The target is the flagellar FliJ protein from Bacillota.

Target sequence: MSAGQLAEGVETMARFRFRLEASLQIAEQALEMTQREYAQAVQRLELCVQACVIQQTRFSEAEEGQRDAGRHRPEDLGMWQIFVLEQKRRLGQCESDRIEQERVVENVRRLLLEAHREVEKFRRLKEKQAKAFLVAELQKEQKLLDESGQVLHWRQQNKSV

Starting minibinder sequence: SDEDDARQTSKWIRKVTAIIREVEADKAKVGGEDRDMLAEYTEILSDLRSALKALKSYLASKL

Co-folded model of the target and the binder:
């Protein structure tokens, strides 16, 4: 068979069509959306982590300033104590925001895994249907070949006499 | 916004409901002896029904 005849045969054989292709496409859309949500949640967590690093530095600098005032400028100590307490409060807030964002990332990660599993279930079903379709097409071809051989055999036997 | 979230959630409820119907109808075409294929449909439907319940609960929380 020429390459053109083989390509035509592939085109004219009943092509497999997954009956739930539209449903699979919707599951794939949900997966894609959840992937974007996960990426965004991770980016927000990175910002929360950076804010914690910055505020930790500010708190440490405030503590050093308080120690320096205690040694050299005791009249400033009251103001430094207020400043240190405010930096500690801000650090606590940053840490709280980071912990909350970690919870959000973990929740979206669970949704991402669920979306992946659903798409894989549809893909697995599609593969099983495609395999069953191919087996059925090969059985039809074998049945046609067997019937052709039976007709030829019958004709050869009936030619005698 | 909450209005946009509710609209999008309602859209997904309709999509998932339609998928469940199509999967149920397609499952009915499978022969009873093909236990592996029937198991795949059952797993898909279980997850879709759980997702639909979650979507409806979320929508109710926005109203």
């Amino acid at each position: 068979m020429s390459a053109g005849q083989l390509a035509e045969g592939v085109e004219t054989m009943a092509r497999f069509r997954f009956r739930l292709e539209a449903s699979l496409q919707i599951a794939e859309q949900a997966l894609e959306m959840t992937q974007r949500e996960y990426a965004q949640a991770v980016q927000r967590l990175e910002l929360c982590v950076q804010a914690c690093v910055i505020q930790q530095t500010r708190f440490s600098e405030a503590e050093e300033g308080q120690r320096d005032a205690g040694r050299h400028r005791p009249e400033d100590l009251g103001m430094w104590q207020i400043f240190v307490l405010e930096q500690k409060r801000r650090l606590g807030q940053c840490e709280s925001d980071r912990i909350e964002q970690e919870r959000v990332v973990e929740n979206v990660r669970r949704l991402l895994l669920e979306a992946h599993r659903e798409v894989e279930k549809f893909r697995r079903l599609k593969e099983k249907q495609a395999k069953a379709f191919l087996v059925a097409e090969l059985q039809k071809e074998q049945k046609l070949l067997d019937e052709s051989g039976q007709v030829l055999h019958w004709r050869q036997q009936n030619k005698s006499v | 916004s909450d209005e946009d979230d509710a609209r999008q959630t309602s859209k997904w409820i309709r999509k998932v409901t339609a998928i469940i119907r199509e999967v149920e109808a397609d499952k009915a075409k499978v022969g009873g002896e093909d236990r592996d294929m029937l198991a795949e449909y059952t797993e898909i439907l279980s997850d879709l029904r759980s997702a639909l319940k979650a979507l409806k609960s979320y929508l109710a929380s926005k109203l």

Every structure and outcome here comes from a computer prediction, and none has been measured in the laboratory.

The first round swaps an isoleucine on the binder's first helix for arginine, I19R. The isoleucine rests against the target's S23 and I26. The modelled interaction gets much weaker, and the binder can no longer be placed reliably. A long, charged side chain probably fits poorly where a compact hydrophobic one meets the target's I26, so I19 stays.

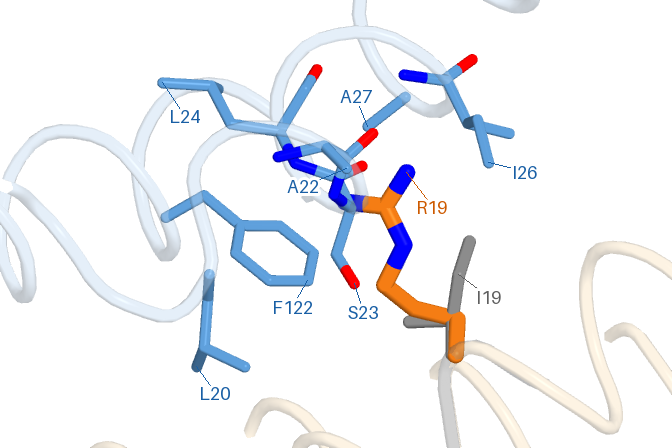
I19R overlaid on the earlier pose, with the old side chain in gray, the new one in orange and target residues, including S23 and I26, in blue. Throughout, dashed lines are the polar contacts of just the one model drawn; the description keeps to bonds found in a majority of the models.

Next comes Y58F, which removes the hydroxyl from a second-helix tyrosine that has no consistent partner on the target. The swap is predicted to be tolerated. Phenylalanine finds no partner either, which likely explains the lack of effect, and the starting sequence remains the best design so far.

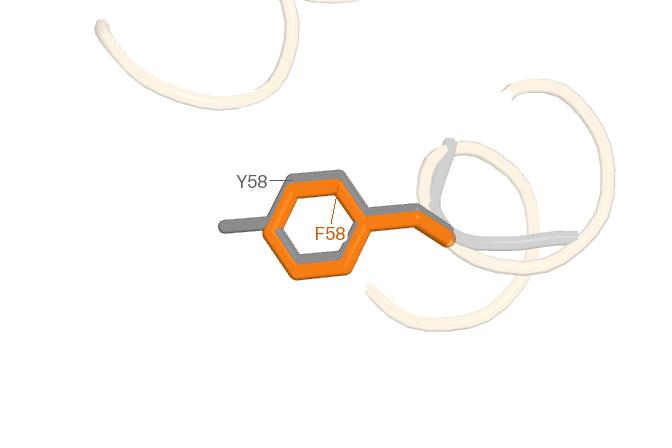
Y58F, with no target residue near enough to draw.

Round three tries I44T, at a second-helix isoleucine nestled against the target's K121, F122 and L125. Predicted binding is sharply reduced, and the swap is dropped. No dependable pose emerges. Threonine is smaller and more polar, and this version of the binder seems to need isoleucine's fuller coverage of the hydrophobic patch.

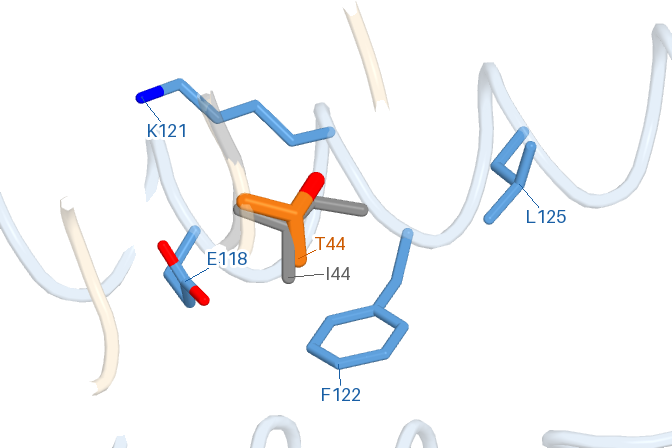
I44T on the earlier pose, beside target K121, F122 and L125.

M37Y puts an aromatic ring in place of a second-helix methionine that lies along the target's K128 and Q129. This is predicted to be very damaging, so methionine stays. Tyrosine touches target L125 and K128 but leaves Q129, while the binder's E40 and L48 stop packing against target R124 and E118, respectively. The rigid ring may be unable to follow the surface as a flexible chain does.

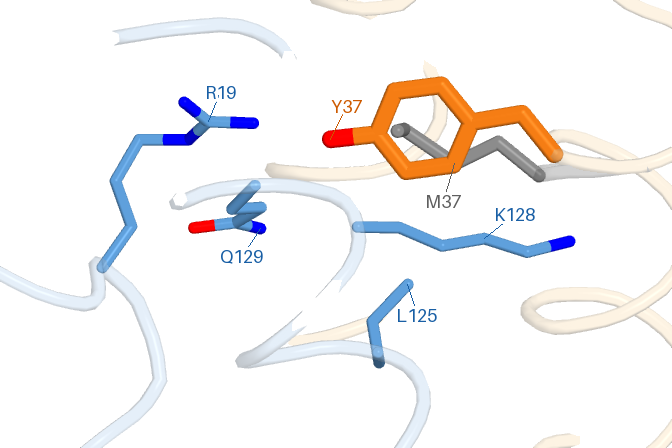
M37Y among target L125, K128 and Q129.

In round five, L59I changes a leucine near the end of the second helix that makes no regular contact with FliJ. Predicted binding is essentially unchanged. Isoleucine also stays clear of the target, so the different branching probably matters little, and the swap is not kept.

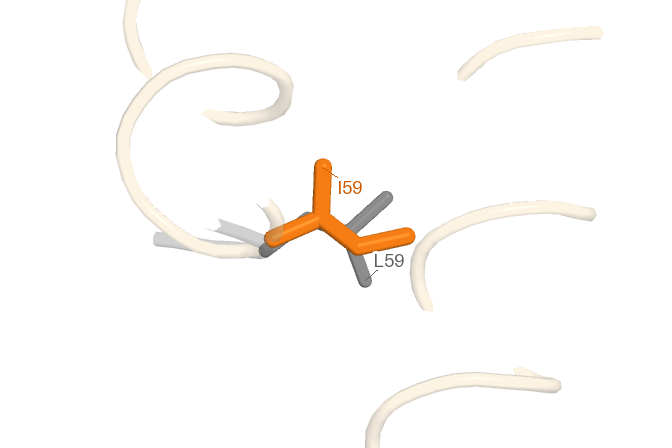
L59I, with no target residue within drawing distance.

M37K returns to the methionine beside target K128 and Q129, this time with lysine. The modelled interaction becomes far weaker, leaving no trustworthy pose, and M37 is retained. Lysine is just as flexible, but its positive charge would sit near the target's K128, making repulsion a plausible cause.

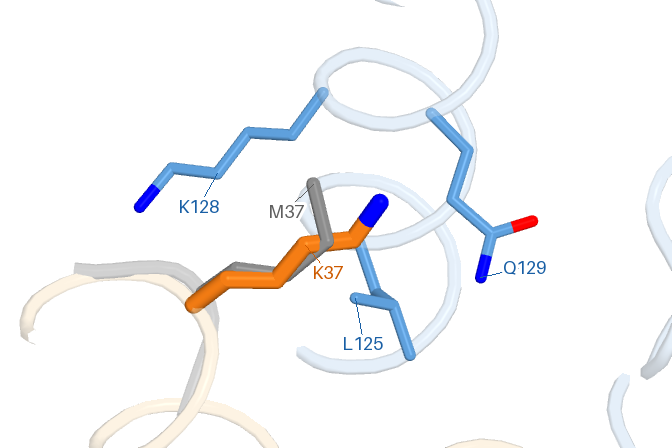
M37K on the earlier pose, near target L125, K128 and Q129.

With I44V, the side chain facing target K121, F122 and L125 loses one carbon and stays hydrophobic. Predicted binding falls steeply. Valine still meets target K121 and F122 but misses L125, and a new salt bridge from the binder's E43 to target K121 does not compensate. Reach appears to matter in this arrangement of the helices. The starting sequence is still the best design so far.

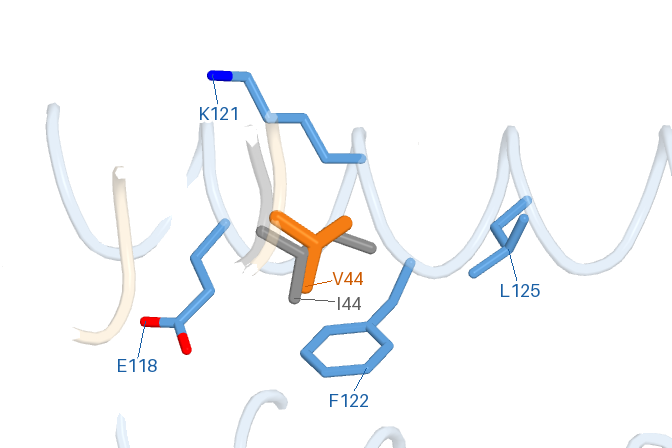
I44V facing target K121, F122 and L125.

Round eight combines I19V, Y41E, E43I and L48M. Beforehand, the binder's I19 touches target S23 and I26, and its Y41 leans on target L125 while hydrogen bonding to Q129. Its E43 lies against target K121 and pairs with R124, and its L48 meets target E118. Together the swaps are predicted to be advantageous, and all four enter the best design so far.

Each new residue keeps its predecessor's packing partners, though the hydrogen bond from position 41 and the salt bridge from position 43 disappear. The binder's K15 gains a hydrogen bond to target Q29, and its E22 adds contact with target L20 and a hydrogen bond to the S23 backbone. Meanwhile, its W12 stops packing against target I26, as does its E40 against target R124 and K128. The helices may be settling into a better fit, but no single swap can take the credit.

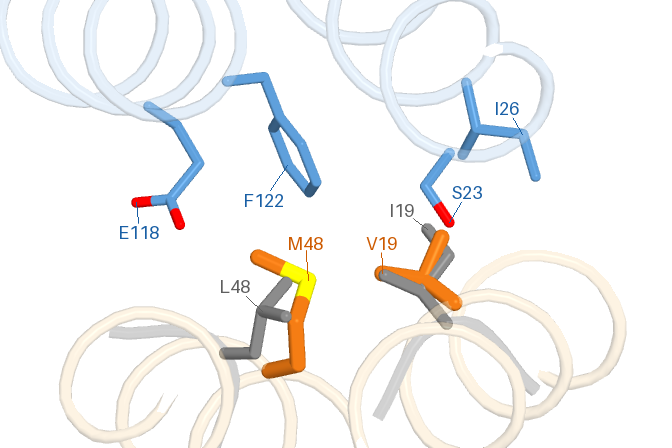
I19V and L48M with target S23, I26, E118 and F122.

E22Q, D26R, I43V and I44A arrive together next. The binder's E22 engages target L20 and S23, and its D26 forms a salt bridge with target R19 and a hydrogen bond with Q129. Both isoleucines touch target K121, with I44 also covering F122 and L125. The set is predicted to be severely damaging and is discarded. The binder has no reliable placement. Reversing the charge beside target R19 and shrinking position 44 are both reasonable suspects, but their effects cannot be separated.

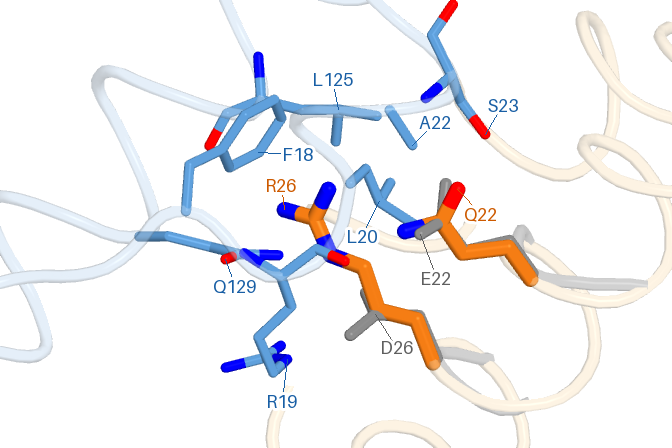
D26R and E22Q on the earlier pose, near target R19, L20, S23 and Q129.

Round ten makes the swaps V23T, M37L, E41K and I44M. The binder's V23 sits against target L20 and F122, while its M37, E41 and I44 all touch target L125, among other neighbors. Predicted binding is greatly reduced, and none of the four is carried forward. Without a credible pose the cause is uncertain, though added polarity at position 23 or a lysine near this positively charged stretch of FliJ could contribute.

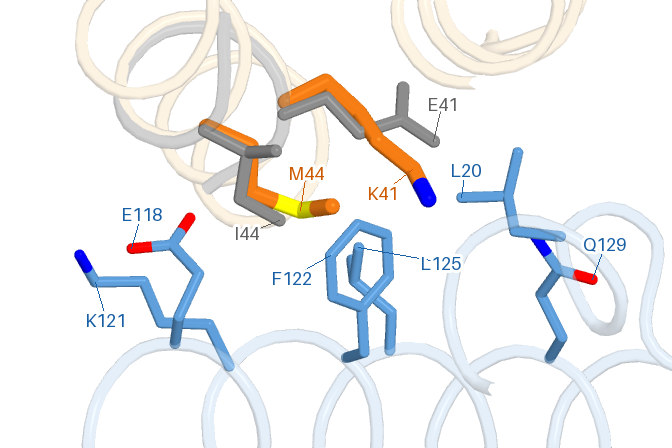
I44M and E41K on the earlier pose, with target K121, F122, L125 and Q129.

V19Q places a polar amide where valine touches the target's S23 and I26. The modelled interaction weakens greatly and the binder's position becomes uncertain, so valine stays. Taken with the arginine result, this suggests that the site suits compact hydrophobic residues better than longer polar ones.

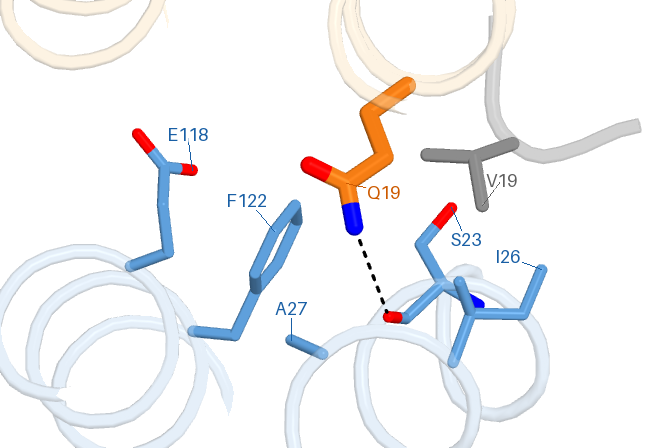
V19Q beside target S23, I26 and A27.

Round twelve brings V23I, D36L, E40A and I44V. The binder's V23 and I44 both contact target F122, its D36 just brushes target K128, and its E40 lies along target K121 and L125 with a salt bridge to R124. This combination is predicted to be highly damaging and is set aside. It yields no convincing pose. I44V may be costly again, and alanine cannot form a salt bridge, but the blame cannot be assigned to one swap.

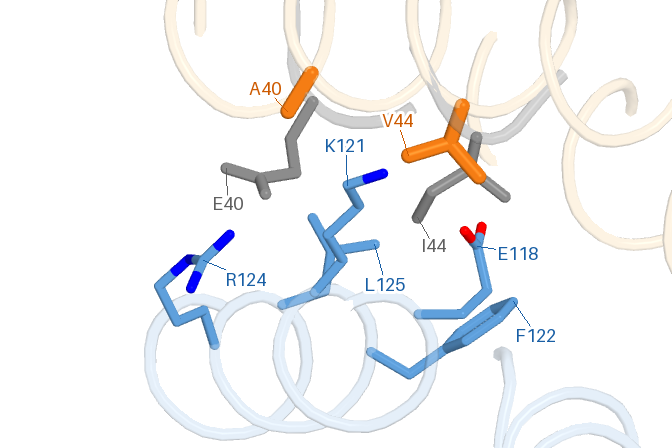
I44V and E40A on the earlier pose, near target K121, F122, R124 and L125.

Round thirteen applies I44T to the best design so far, where isoleucine still covers target K121, F122 and L125. Predicted binding is improved, and threonine is carried forward.

The binder shifts on the target, with T44 keeping target F122 and L125 but leaving K121. The binder's D5 now touches target M33, although both it and D2 approach the like-charged target E37. Its V19 loses its packing against target S23 and I26, and its K15 loses the hydrogen bond to target Q29. These contacts alone do not explain the gain. Since the same swap is very damaging in round three, the round-eight changes presumably allow a pose that the starting sequence cannot support.

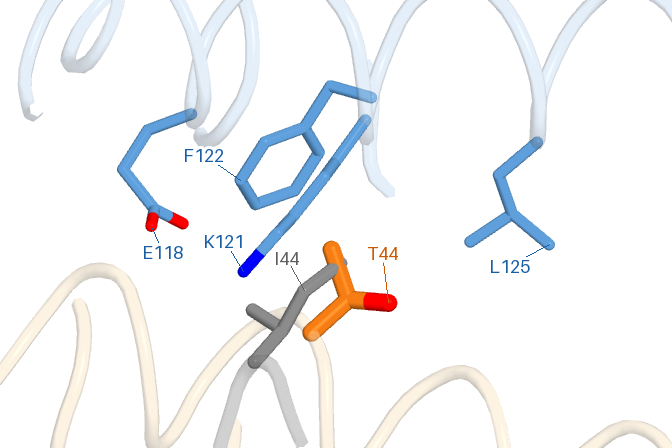
I44T with target E118, K121, F122 and L125.

The next group is V19I, D47E, L52I and K62R. In the shifted pose, the binder's V19 only grazes target L20 and S23, as its L52 does target I26 and A30. Its D47 forms a salt bridge with target K121 near E118, and its K62 forms one with target E37 near R44. Predicted binding stays about level, and the group is not adopted. Each replacement keeps the same contacts, and the binder's L55 adds one with target M33. Conserving the charges probably preserves both the attractions and the repulsions.

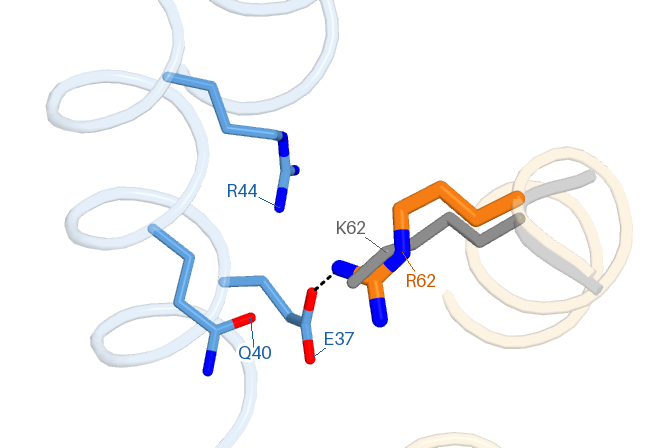
K62R near target E37, Q40 and R44.

L52V shortens the second-helix leucine that lightly touches target I26 and A30. The modelled interaction is much weaker, with no well-defined pose, so leucine remains. Such faint contacts do not account for so large a loss. Because isoleucine is tolerated in the preceding group, valine may simply be too small to support the packing around it.

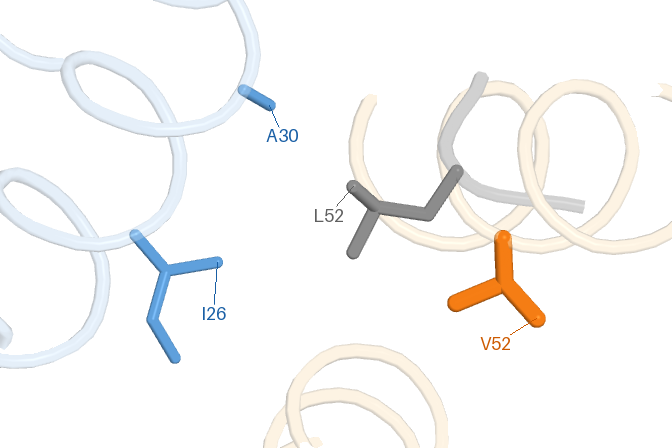
L52V on the earlier pose, beside target I26 and A30.

L45P replaces a leucine in the middle of the second helix that now presses against target L20 and F122. Predicted binding drops heavily, and the swap is rejected. The binder takes a different pose, in which proline has no consistent target contact. Proline lacks the backbone hydrogen-bond donor that a helix relies on, so it probably distorts the helix as well as removing a hydrophobic contact.

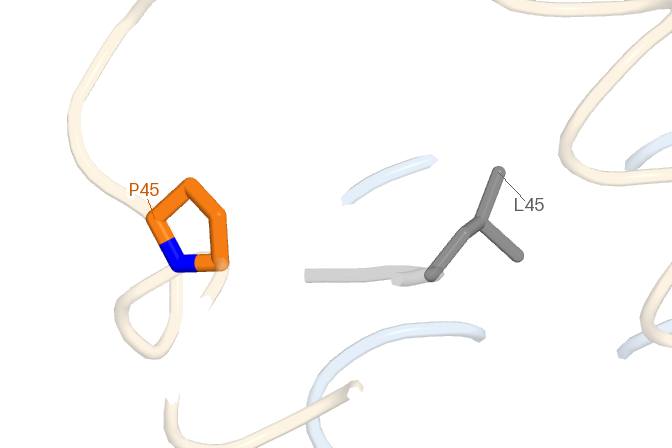
L45P with the old binder overlaid on the new pose and no target residue close enough to draw.

M48L restores the starting residue at a site where methionine now spans target S23, I26, A27 and F122, with a backbone hydrogen bond to target E118. The reversal is predicted to be strongly damaging, and M48 stays. No reliable pose is found. Leucine serves in the starting design, but the shifted interface seems to depend on methionine's longer, unbranched chain reaching between these target residues.

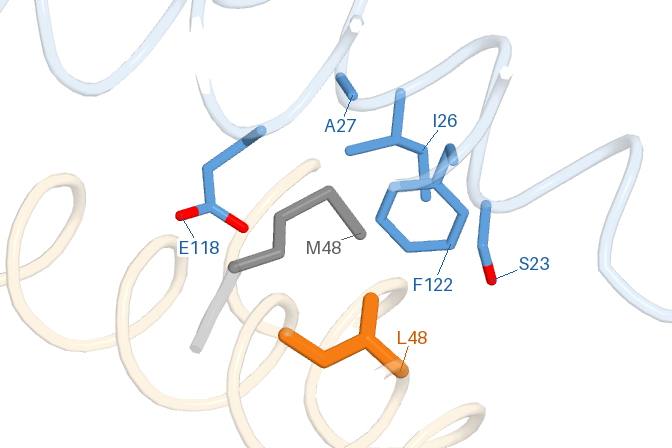
M48L on the earlier pose, among target S23, I26, A27, E118 and F122.

The best design overall comes from round thirteen and carries I19V, Y41E, E43I, I44T and L48M. Its modelled interaction is far stronger than that of the starting design, and its interface is predicted with confidence.

Final sequence: SDEDDARQTSKWIRKVTAVIREVEADKAKVGGEDRDMLAEETITLSDMRSALKALKSYLASKL

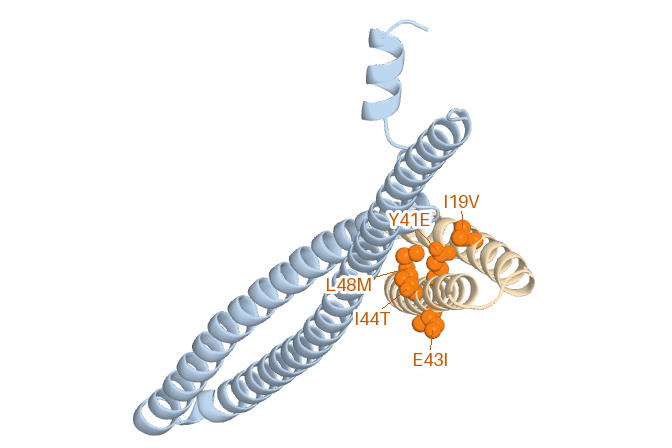
The whole final complex, with the target in pale blue, the binder in pale orange and the side chains that differ from the start as orange spheres.

The predictions favor a binder that covers FliJ's hydrophobic surface at L20, I26, F122 and L125. In the final pose, this calls for a flexible methionine at binder position 48, a helix-compatible hydrophobic residue such as leucine at 45, and threonine at 44, which is favored only alongside the round-eight swaps. The binder's aromatic W12 extends the interface over target I26, A30 and M33. Its Y58, initially free of contacts, now lies against target E37, V104, V108 and L111, so the early tolerance at that position may no longer hold.

Around this core, the modelled complex pairs opposite charges: binder E22 and D26 with target R19, binder E40 with target K128, binder D47 with target K121, and binder K62 with target E37. None of these pairs is tested alone. The predictions also favor valine or isoleucine at binder position 19, methionine at 37 and a leucine-sized residue at 52. They disfavor long polar residues at 19, tyrosine or lysine at 37, proline at 45 and, in the final pose, shorter side chains at 48 or 52.